# Mutations in a minibinder against a Tim44/TimA family protein

The target was a putative adaptor protein of the Tim44/TimA family from Brevundimonas sp., possibly a single domain of it.

Target sequence: LDAVTLASIAGLRARDPNFDPTRFLEGARQAHETIVRAYASGDRETLKPLLTPHVMASFEGGIAAREARGESEEVEFLHPARADLEMATAEENRAVAKVRFLAELRNRVKASDPSTEEQVEERRVAEVWTFERTLGASDPNWLLARTEPAAA

Starting binder, 89 residues: SDDDDEEEDEENAELFKEIEDLLDKLEEKKKKLGSVKDFSEEDKKKAKEKYDKYIPVLKSFRFIDPEPLSKNASIIKKALKYIKKLLNQ

Modelled complex:
């Protein structure tokens, strides 16, 4: 971690003493896998408690479009995604953490017609995900507040 | 002791001033980014990404209480030095 990131983490820990970068990153990696699989399968109940309303609304649009086409999707991680903490900082009343993910995925897409052949694609996906948590609240949970592409 | 407390208060005040001065400089450079005539749109995007990375970090230091600020002063000073070097490139 570079000096700016280390200082940012120190500032966050001064406001949130239970923040541990290693434990946070493992949780973020697990959340990333859960969210990617839930988005592919259209599992809204799994997604809702992990996403801000803004991100949930965006994901809902994509899920609904896939369902309207009669398609189903499964995703496989070819190996555990790489996760690097890019930034962790505390603003006035919330913690913000950015995680860079690199994932290699195999996506399987089927139409509802069983005679239609399954489409399979392998992709390398690089993204930065921004997680947020309200400081001072009893709820320790982080929510995904933003995704953005990263250089692949 | 009172001498230790007074010295710590002076060091914190100097550190806070350095943080605020650097934050002001970053915010000014970000505001002027659109008027840099020799930058491509890609160069402007890369510069904006740097400013957007560092500005929140500096702002977060405003909210640190005096004792944790003093305890973390060394790592914070290293970060300020790093950001200053990048601004001079």
């Amino acid at each position: 971690l570079d000096a700016v990131t280390l200082a940012s983490i120190a500032g966050l820990r001064a406001r949130d003493p239970n923040f541990d970068p290693t434990r946070f990153l493992e949780g973020a990696r697990q959340a990333h896998e859960t969210i990617v699989r839930a988005y592919a399968s259209g599992d809204r109940e799994t997604l809702k408690p992990l996403l801000t309303p803004h991100v949930m609304a965006s994901f809902e649009g994509g899920i609904a479009a896939r369902e309207a086409r009669g398609e189903s999707e499964e995703v496989e991680f070819l190996h555990p995604a790489r996760a690097d903490l890019e930034m962790a900082t505390a603003e006035e009343n919330r913690a913000v953490a950015k995680v860079r993910f690199l994932a290699e995925l195999r996506n399987r897409v089927k139409a509802s017609d069983p005679s239609t052949e399954e489409q399979v694609e392998e992709r390398r996906v690089a993204e930065v995900w921004t997680f947020e948590r309200t400081l001072g609240a009893s709820d320790p949970n982080w929510l995904l507040a933003r995704t953005e592409p990263a250089a692949a | 002791s009172d001498d230790d407390d007074e010295e710590e208060d002076e060091e914190n005040a100097e550190l806070f001033k350095e943080i605020e001065d650097l934050l002001d400089k970053l915010e000014e450079k970000k505001k002027k980014l659109g008027s840099v005539k020799d930058f491509s749109e890609e160069d402007k995007k890369k510069a904006k990404e740097k400013y957007d990375k560092y500005i929140p970090v500096l702002k977060s230091f405003r909210f640190i209480d005096p004792e944790p600020l003093s305890k973390n002063a060394s790592i914070i000073k290293k970060a300020l030095k790093y950001i200053k070097k990048l601004l001079n490139q």

The target site combined a helical face rich in small side chains (Val4, Ala7, Ser8, Ala10, Gly11, Ala14) with a strand running from Glu86 to Glu91. The binder met it mainly through helices 2 and 3. All structures and outcomes were computed rather than measured, with each effect inferred by comparing predicted interfaces.

## Ala79Trp + Ile83Met

Given Ala79Trp + Ile83Met, the binder was predicted to bind far worse than the starting design. Both original helix 3 residues rested against target Val4, and the candidate could not be placed reliably. Crowding by tryptophan was plausible, although neither mutation was tested alone.

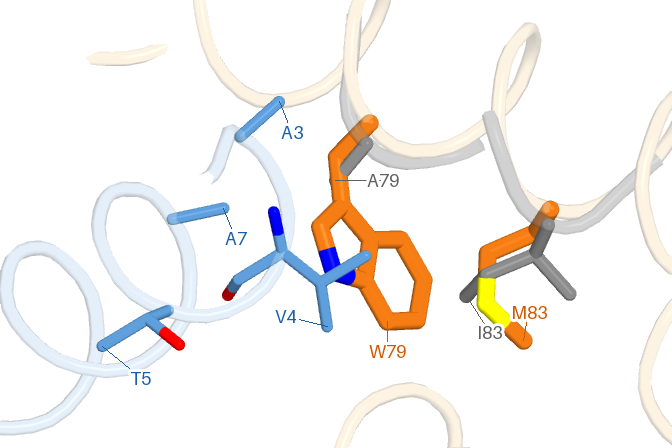
Ala79Trp + Ile83Met overlaid on the earlier pose near target Val4 and Ala7, with old side chains gray, new ones orange and target residues blue. Dashes in these pictures mark polar contacts in a single prediction; only those that persist from model to model count as bonds in the text.

## Ser60Leu + Phe61Trp

Predicted binding after Ser60Leu + Phe61Trp was much weaker. In helix 2, Ser60 had hydrogen-bonded to target Thr89 and Phe61 had covered target Ala7. No dependable complex emerged, perhaps because of the added bulk or the missing hydroxyl.

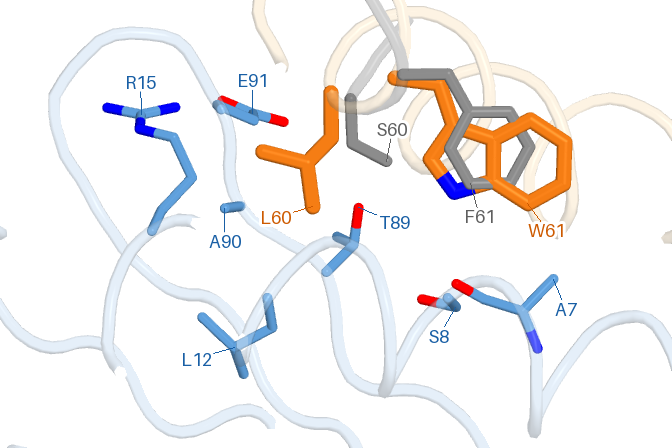
Ser60Leu + Phe61Trp overlaid on the earlier pose near target Ala7, Thr89 and Ala90.

## Lys53Tyr + Phe61Asn

Modelled binding to the target after Lys53Tyr + Phe61Asn was essentially unchanged, and the pair was not kept. Tyr53 in helix 2 traded a salt bridge with target Asp2 for contact with target Val4 and Met87 and hydrogen bonds to Thr5 and the Glu86 backbone. Asn61 hydrogen-bonded to the backbone of target Ala7. Gains and losses may have cancelled.

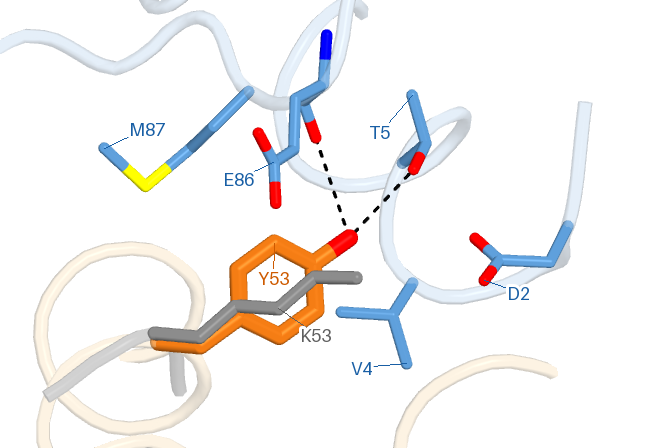
Lys53Tyr beside target Asp2, Val4, Thr5, Glu86 and Met87.

## Gly34Pro

Against the target, the Gly34Pro candidate was predicted to perform worse than the best design so far. This loop glycine had no steady target contact, so contacts did not explain the uncertain placement that followed. Proline may have strained the loop.

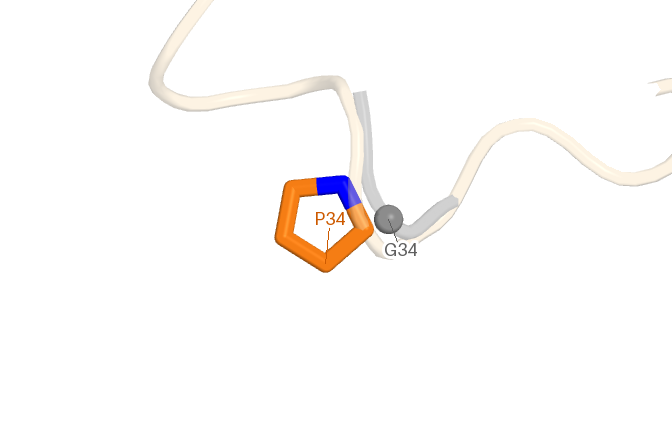
Gly34Pro, with no target residue near enough to be drawn.

## Tyr82Glu

Versus the best design so far, Tyr82Glu was predicted to bind better, and it was carried forward. The helix 3 tyrosine had leaned on target Val4, whereas glutamate only grazed Ala3 and Val4. Elsewhere, binder Lys53 gained a hydrogen bond to target Thr5 and binder Pro56 reached target Met87, while binder Ser60 left target Ala90. The benefit may therefore have been indirect.

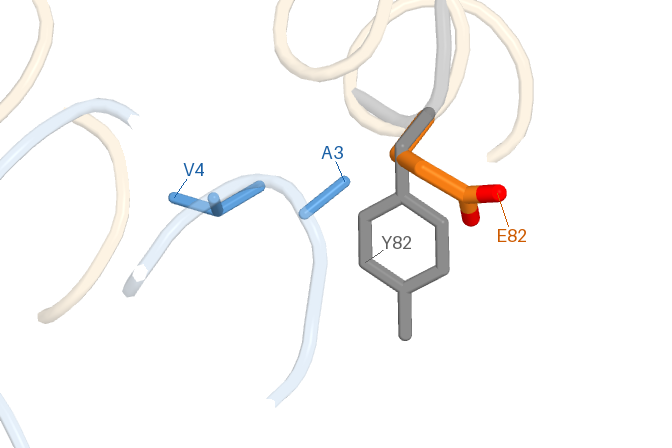
Tyr82Glu beside target Ala3 and Val4.

## Ala79Tyr

With Ala79Tyr added, the binder was expected to bind far worse. Alanine had fitted against target Val4, and tyrosine left no trustworthy bound arrangement. As with tryptophan, the ring probably needed more room than was available.

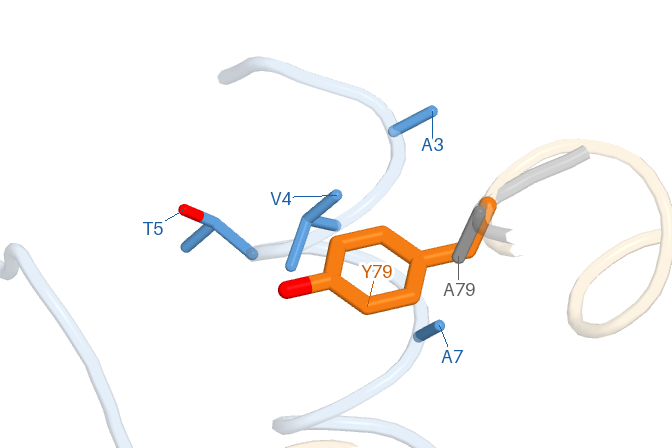
Ala79Tyr overlaid on the earlier pose near target Val4 and Ala7.

## Ser60Tyr

Computed binding after Ser60Tyr was much weaker. Serine had sat against target Thr89, and the candidate lacked a well-defined position. This result and the earlier leucine pair suggested little space beside the target strand.

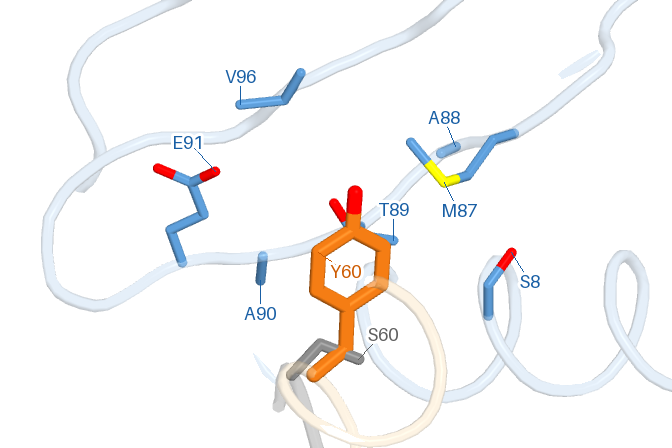
Ser60Tyr overlaid on the earlier pose near target Ser8, Thr89 and Ala90.

## Val57Ile + Ile76Tyr

Predicted binding to the target after Val57Ile + Ile76Tyr was sharply reduced. Val57 in helix 2 had nestled among target Val4, Ser8 and Met87, while Ile76 in helix 3 only brushed target Ala7. Either enlargement could have caused the lack of a reliable complex.

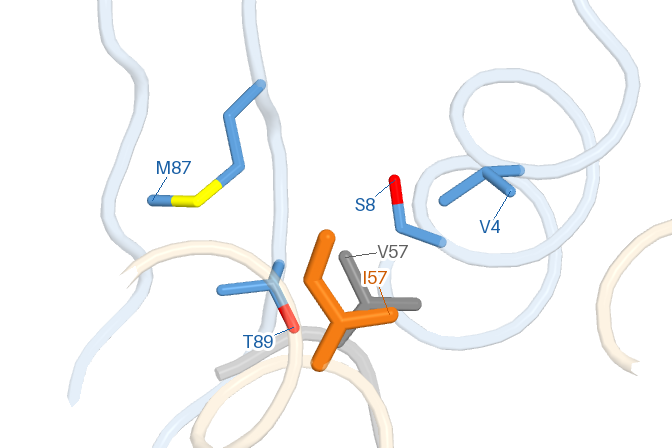
Val57Ile beside target Val4, Ser8, Met87 and Thr89.

## Val57Leu

The Val57Leu candidate performed worse in the predictions than the best design so far. Leucine kept target Ser8 and reached Thr89 but lost Val4 and Met87. Binder Lys53 also lost its bonds to target Asp2 and Thr5, suggesting that the longer side chain displaced this part of helix 2.

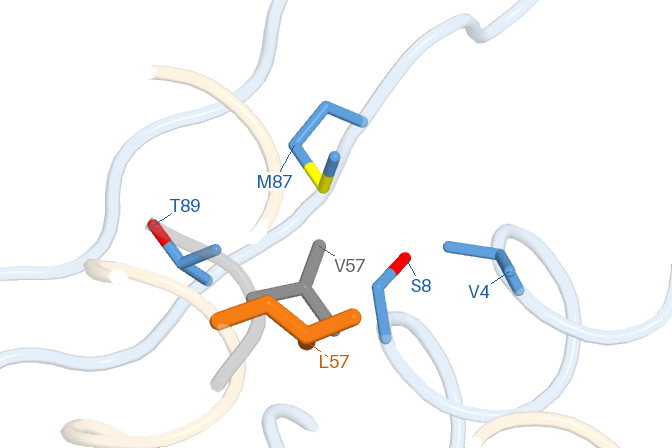
Val57Leu beside target Val4, Ser8, Met87 and Thr89.

## Phe63Tyr

Versus the best design so far, Phe63Tyr was predicted to bind about equally well and was not retained. At the end of helix 2, either ring lay against target Arg15, Glu91 and Glu92, so the hydroxyl apparently added little. Binder Pro56 and Val57 lost contact with target Met87.

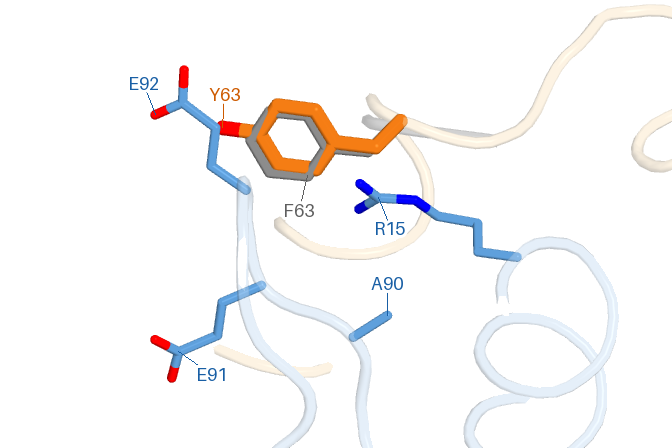
Phe63Tyr beside target Arg15, Glu91 and Glu92.

## Tyr54Asp

Given Tyr54Asp, the binder was expected to bind far worse. The helix 2 tyrosine had helped enclose target Val4, and the candidate could not be positioned with confidence. Aspartate removed nonpolar surface and may also have been repelled by target Asp2.

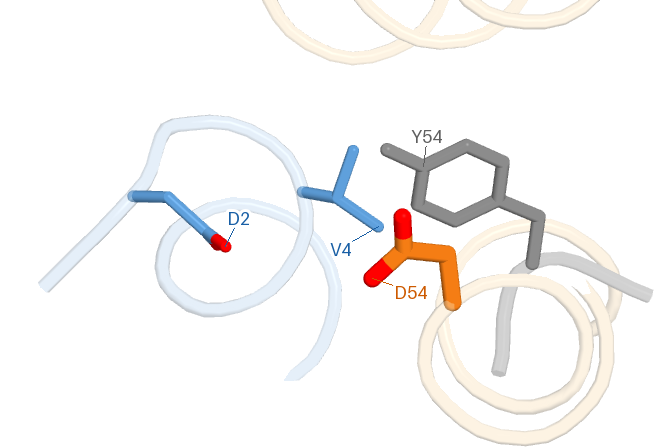
Tyr54Asp overlaid on the earlier pose near target Asp2 and Val4.

## Ile64Arg + Ala79Lys

Modelled binding after Ile64Arg + Ala79Lys was much weaker. The binder's loop residue Ile64 had covered target Gly11, and Ala79 had met target Val4. No convincing complex remained. Long, charged side chains probably suited these nonpolar spots poorly, but their separate effects were unresolved.

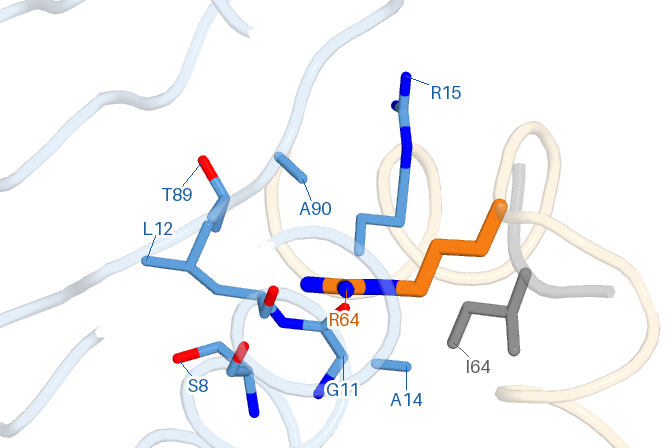
Ile64Arg overlaid on the earlier pose near target Gly11, Ala14 and Arg15.

## Ile75Thr

Computed binding to the target after Ile75Thr was about the same, and isoleucine stayed. Threonine in helix 3 held on to target Ala7 but not Leu6, and binder Val57 lost target Met87. The Leu6 contact thus appeared dispensable.

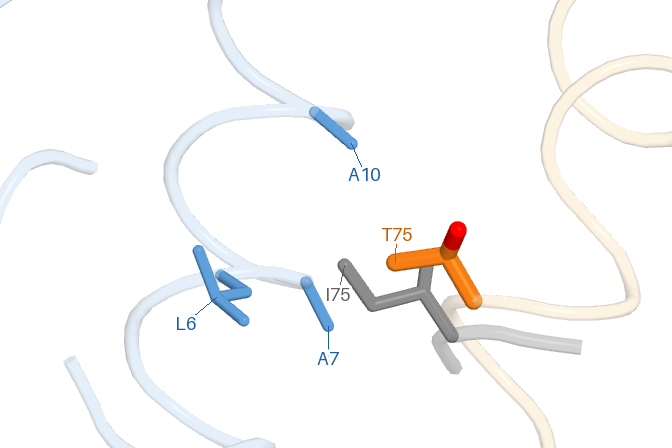
Ile75Thr beside target Leu6, Ala7 and Ala10.

## Phe63Gln

Against the target, the Phe63Gln candidate was predicted to outperform the best design so far, and the mutation joined Tyr82Glu. Glutamine preserved contact with target Glu91 and replaced ring packing with hydrogen bonds to target Arg15 and the Glu92 backbone. An amide, able to donate and accept hydrogen bonds, probably suited this charged patch better than either ring.

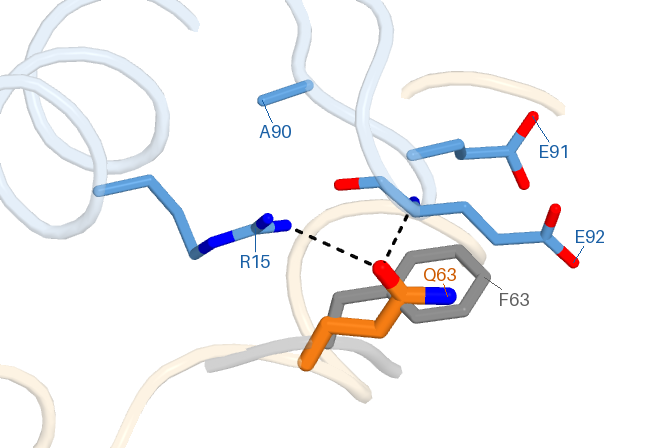
Phe63Gln beside target Arg15, Glu91 and Glu92.

## Phe61Leu + Lys78Ser

Versus the best design so far, Phe61Leu + Lys78Ser was predicted to bind better, and both mutations were kept. Leucine still covered target Ala7, and position 78 in helix 3 only skimmed target Ala3 before and after. Binder Ser60 gained a hydrogen bond to the target Ala90 backbone, while binder Gln63 lost its bond to target Arg15. The smaller leucine may have let helix 2 settle against the strand, but neither mutation could be credited alone.

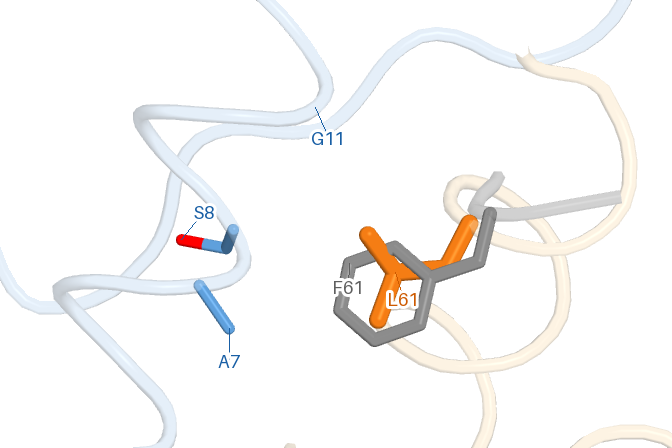
Phe61Leu beside target Ala7, Ser8 and Gly11.

## Lys53Ile

With Lys53Ile, the binder was expected to bind worse. Lysine had formed a salt bridge with target Asp2, touched Val4, and hydrogen-bonded to Thr5 and the Glu86 backbone. Isoleucine met only target Met87. Losing the polar network was the likely cost, since the earlier tyrosine had supplied part of it.

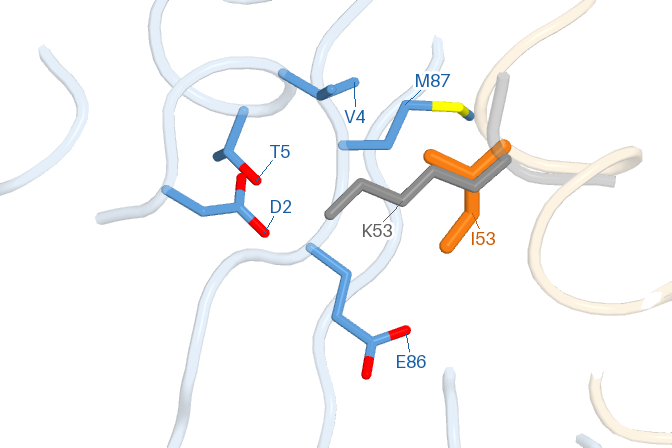
Lys53Ile beside target Asp2, Thr5, Glu86 and Met87.

## Ala79Tyr in the updated design

Predicted binding after Ala79Tyr was again much weaker. Replacing the alanine against target Val4 once more left the binder without a reliable placement, so the intervening mutations had apparently opened no room for a ring.

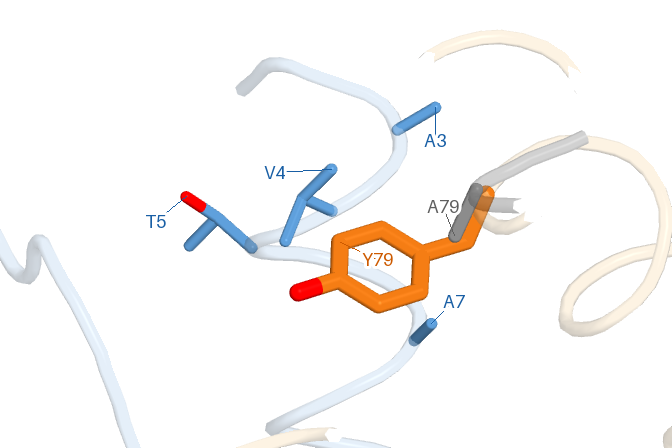
Ala79Tyr overlaid on the earlier pose near target Ala3, Val4, Thr5 and Ala7.

## Leu61His

Modelled binding to the target after Leu61His was greatly reduced. Histidine exchanged packing against target Ala7 for a hydrogen bond to its backbone and contact with Ala10. Binder Lys59 and Ser60 lost their hold on target Thr89, Ala90 and Glu91. Because asparagine had been tolerated here alongside Lys53Tyr, separation from the strand seemed a better explanation than polarity alone.

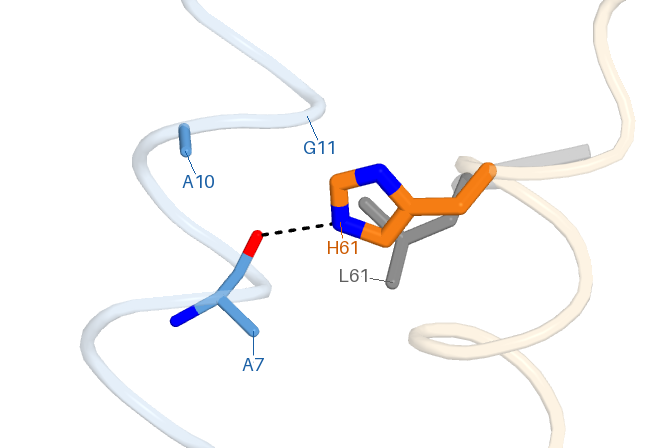
Leu61His beside target Ala7, Ala10 and Gly11.

## Final design and the target's preferences

The best design overall carried Phe61Leu + Phe63Gln + Lys78Ser + Tyr82Glu. It was predicted to bind far better than the starting design, with a confidently modelled interface.

Final sequence: SDDDDEEEDEENAELFKEIEDLLDKLEEKKKKLGSVKDFSEEDKKKAKEKYDKYIPVLKSLRQIDPEPLSKNASIIKSALKEIKKLLNQ

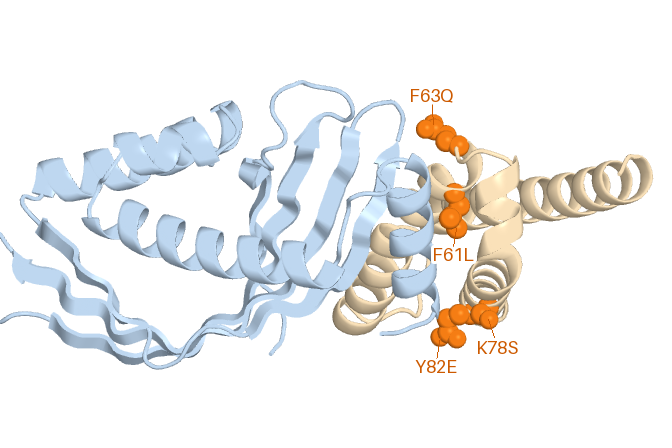
The final complex, with the target pale blue, the binder pale orange and the mutated side chains as orange spheres.

The predictions favored a close, largely nonpolar enclosure of target Val4 by binder Tyr54, Val57, Ala79 and Ile83, with glutamate preferred to tyrosine at neighboring position 82. Binder Leu61 and Ile64 covered the small residues farther along the target helix, while position 75 tolerated threonine. Polar side chains were favored around this core: Lys53 facing target Asp2, Thr5 and Glu86, a small Ser60 against the strand, and Gln63 beside target Glu91 and Glu92.

The predictions argued against bulky residues at binder positions 60 and 79, leucine at 57, isoleucine at 53, aspartate at 54, histidine at 61 and proline at 34. Overall, they favored snug packing and well-placed hydrogen bonds over added side-chain volume.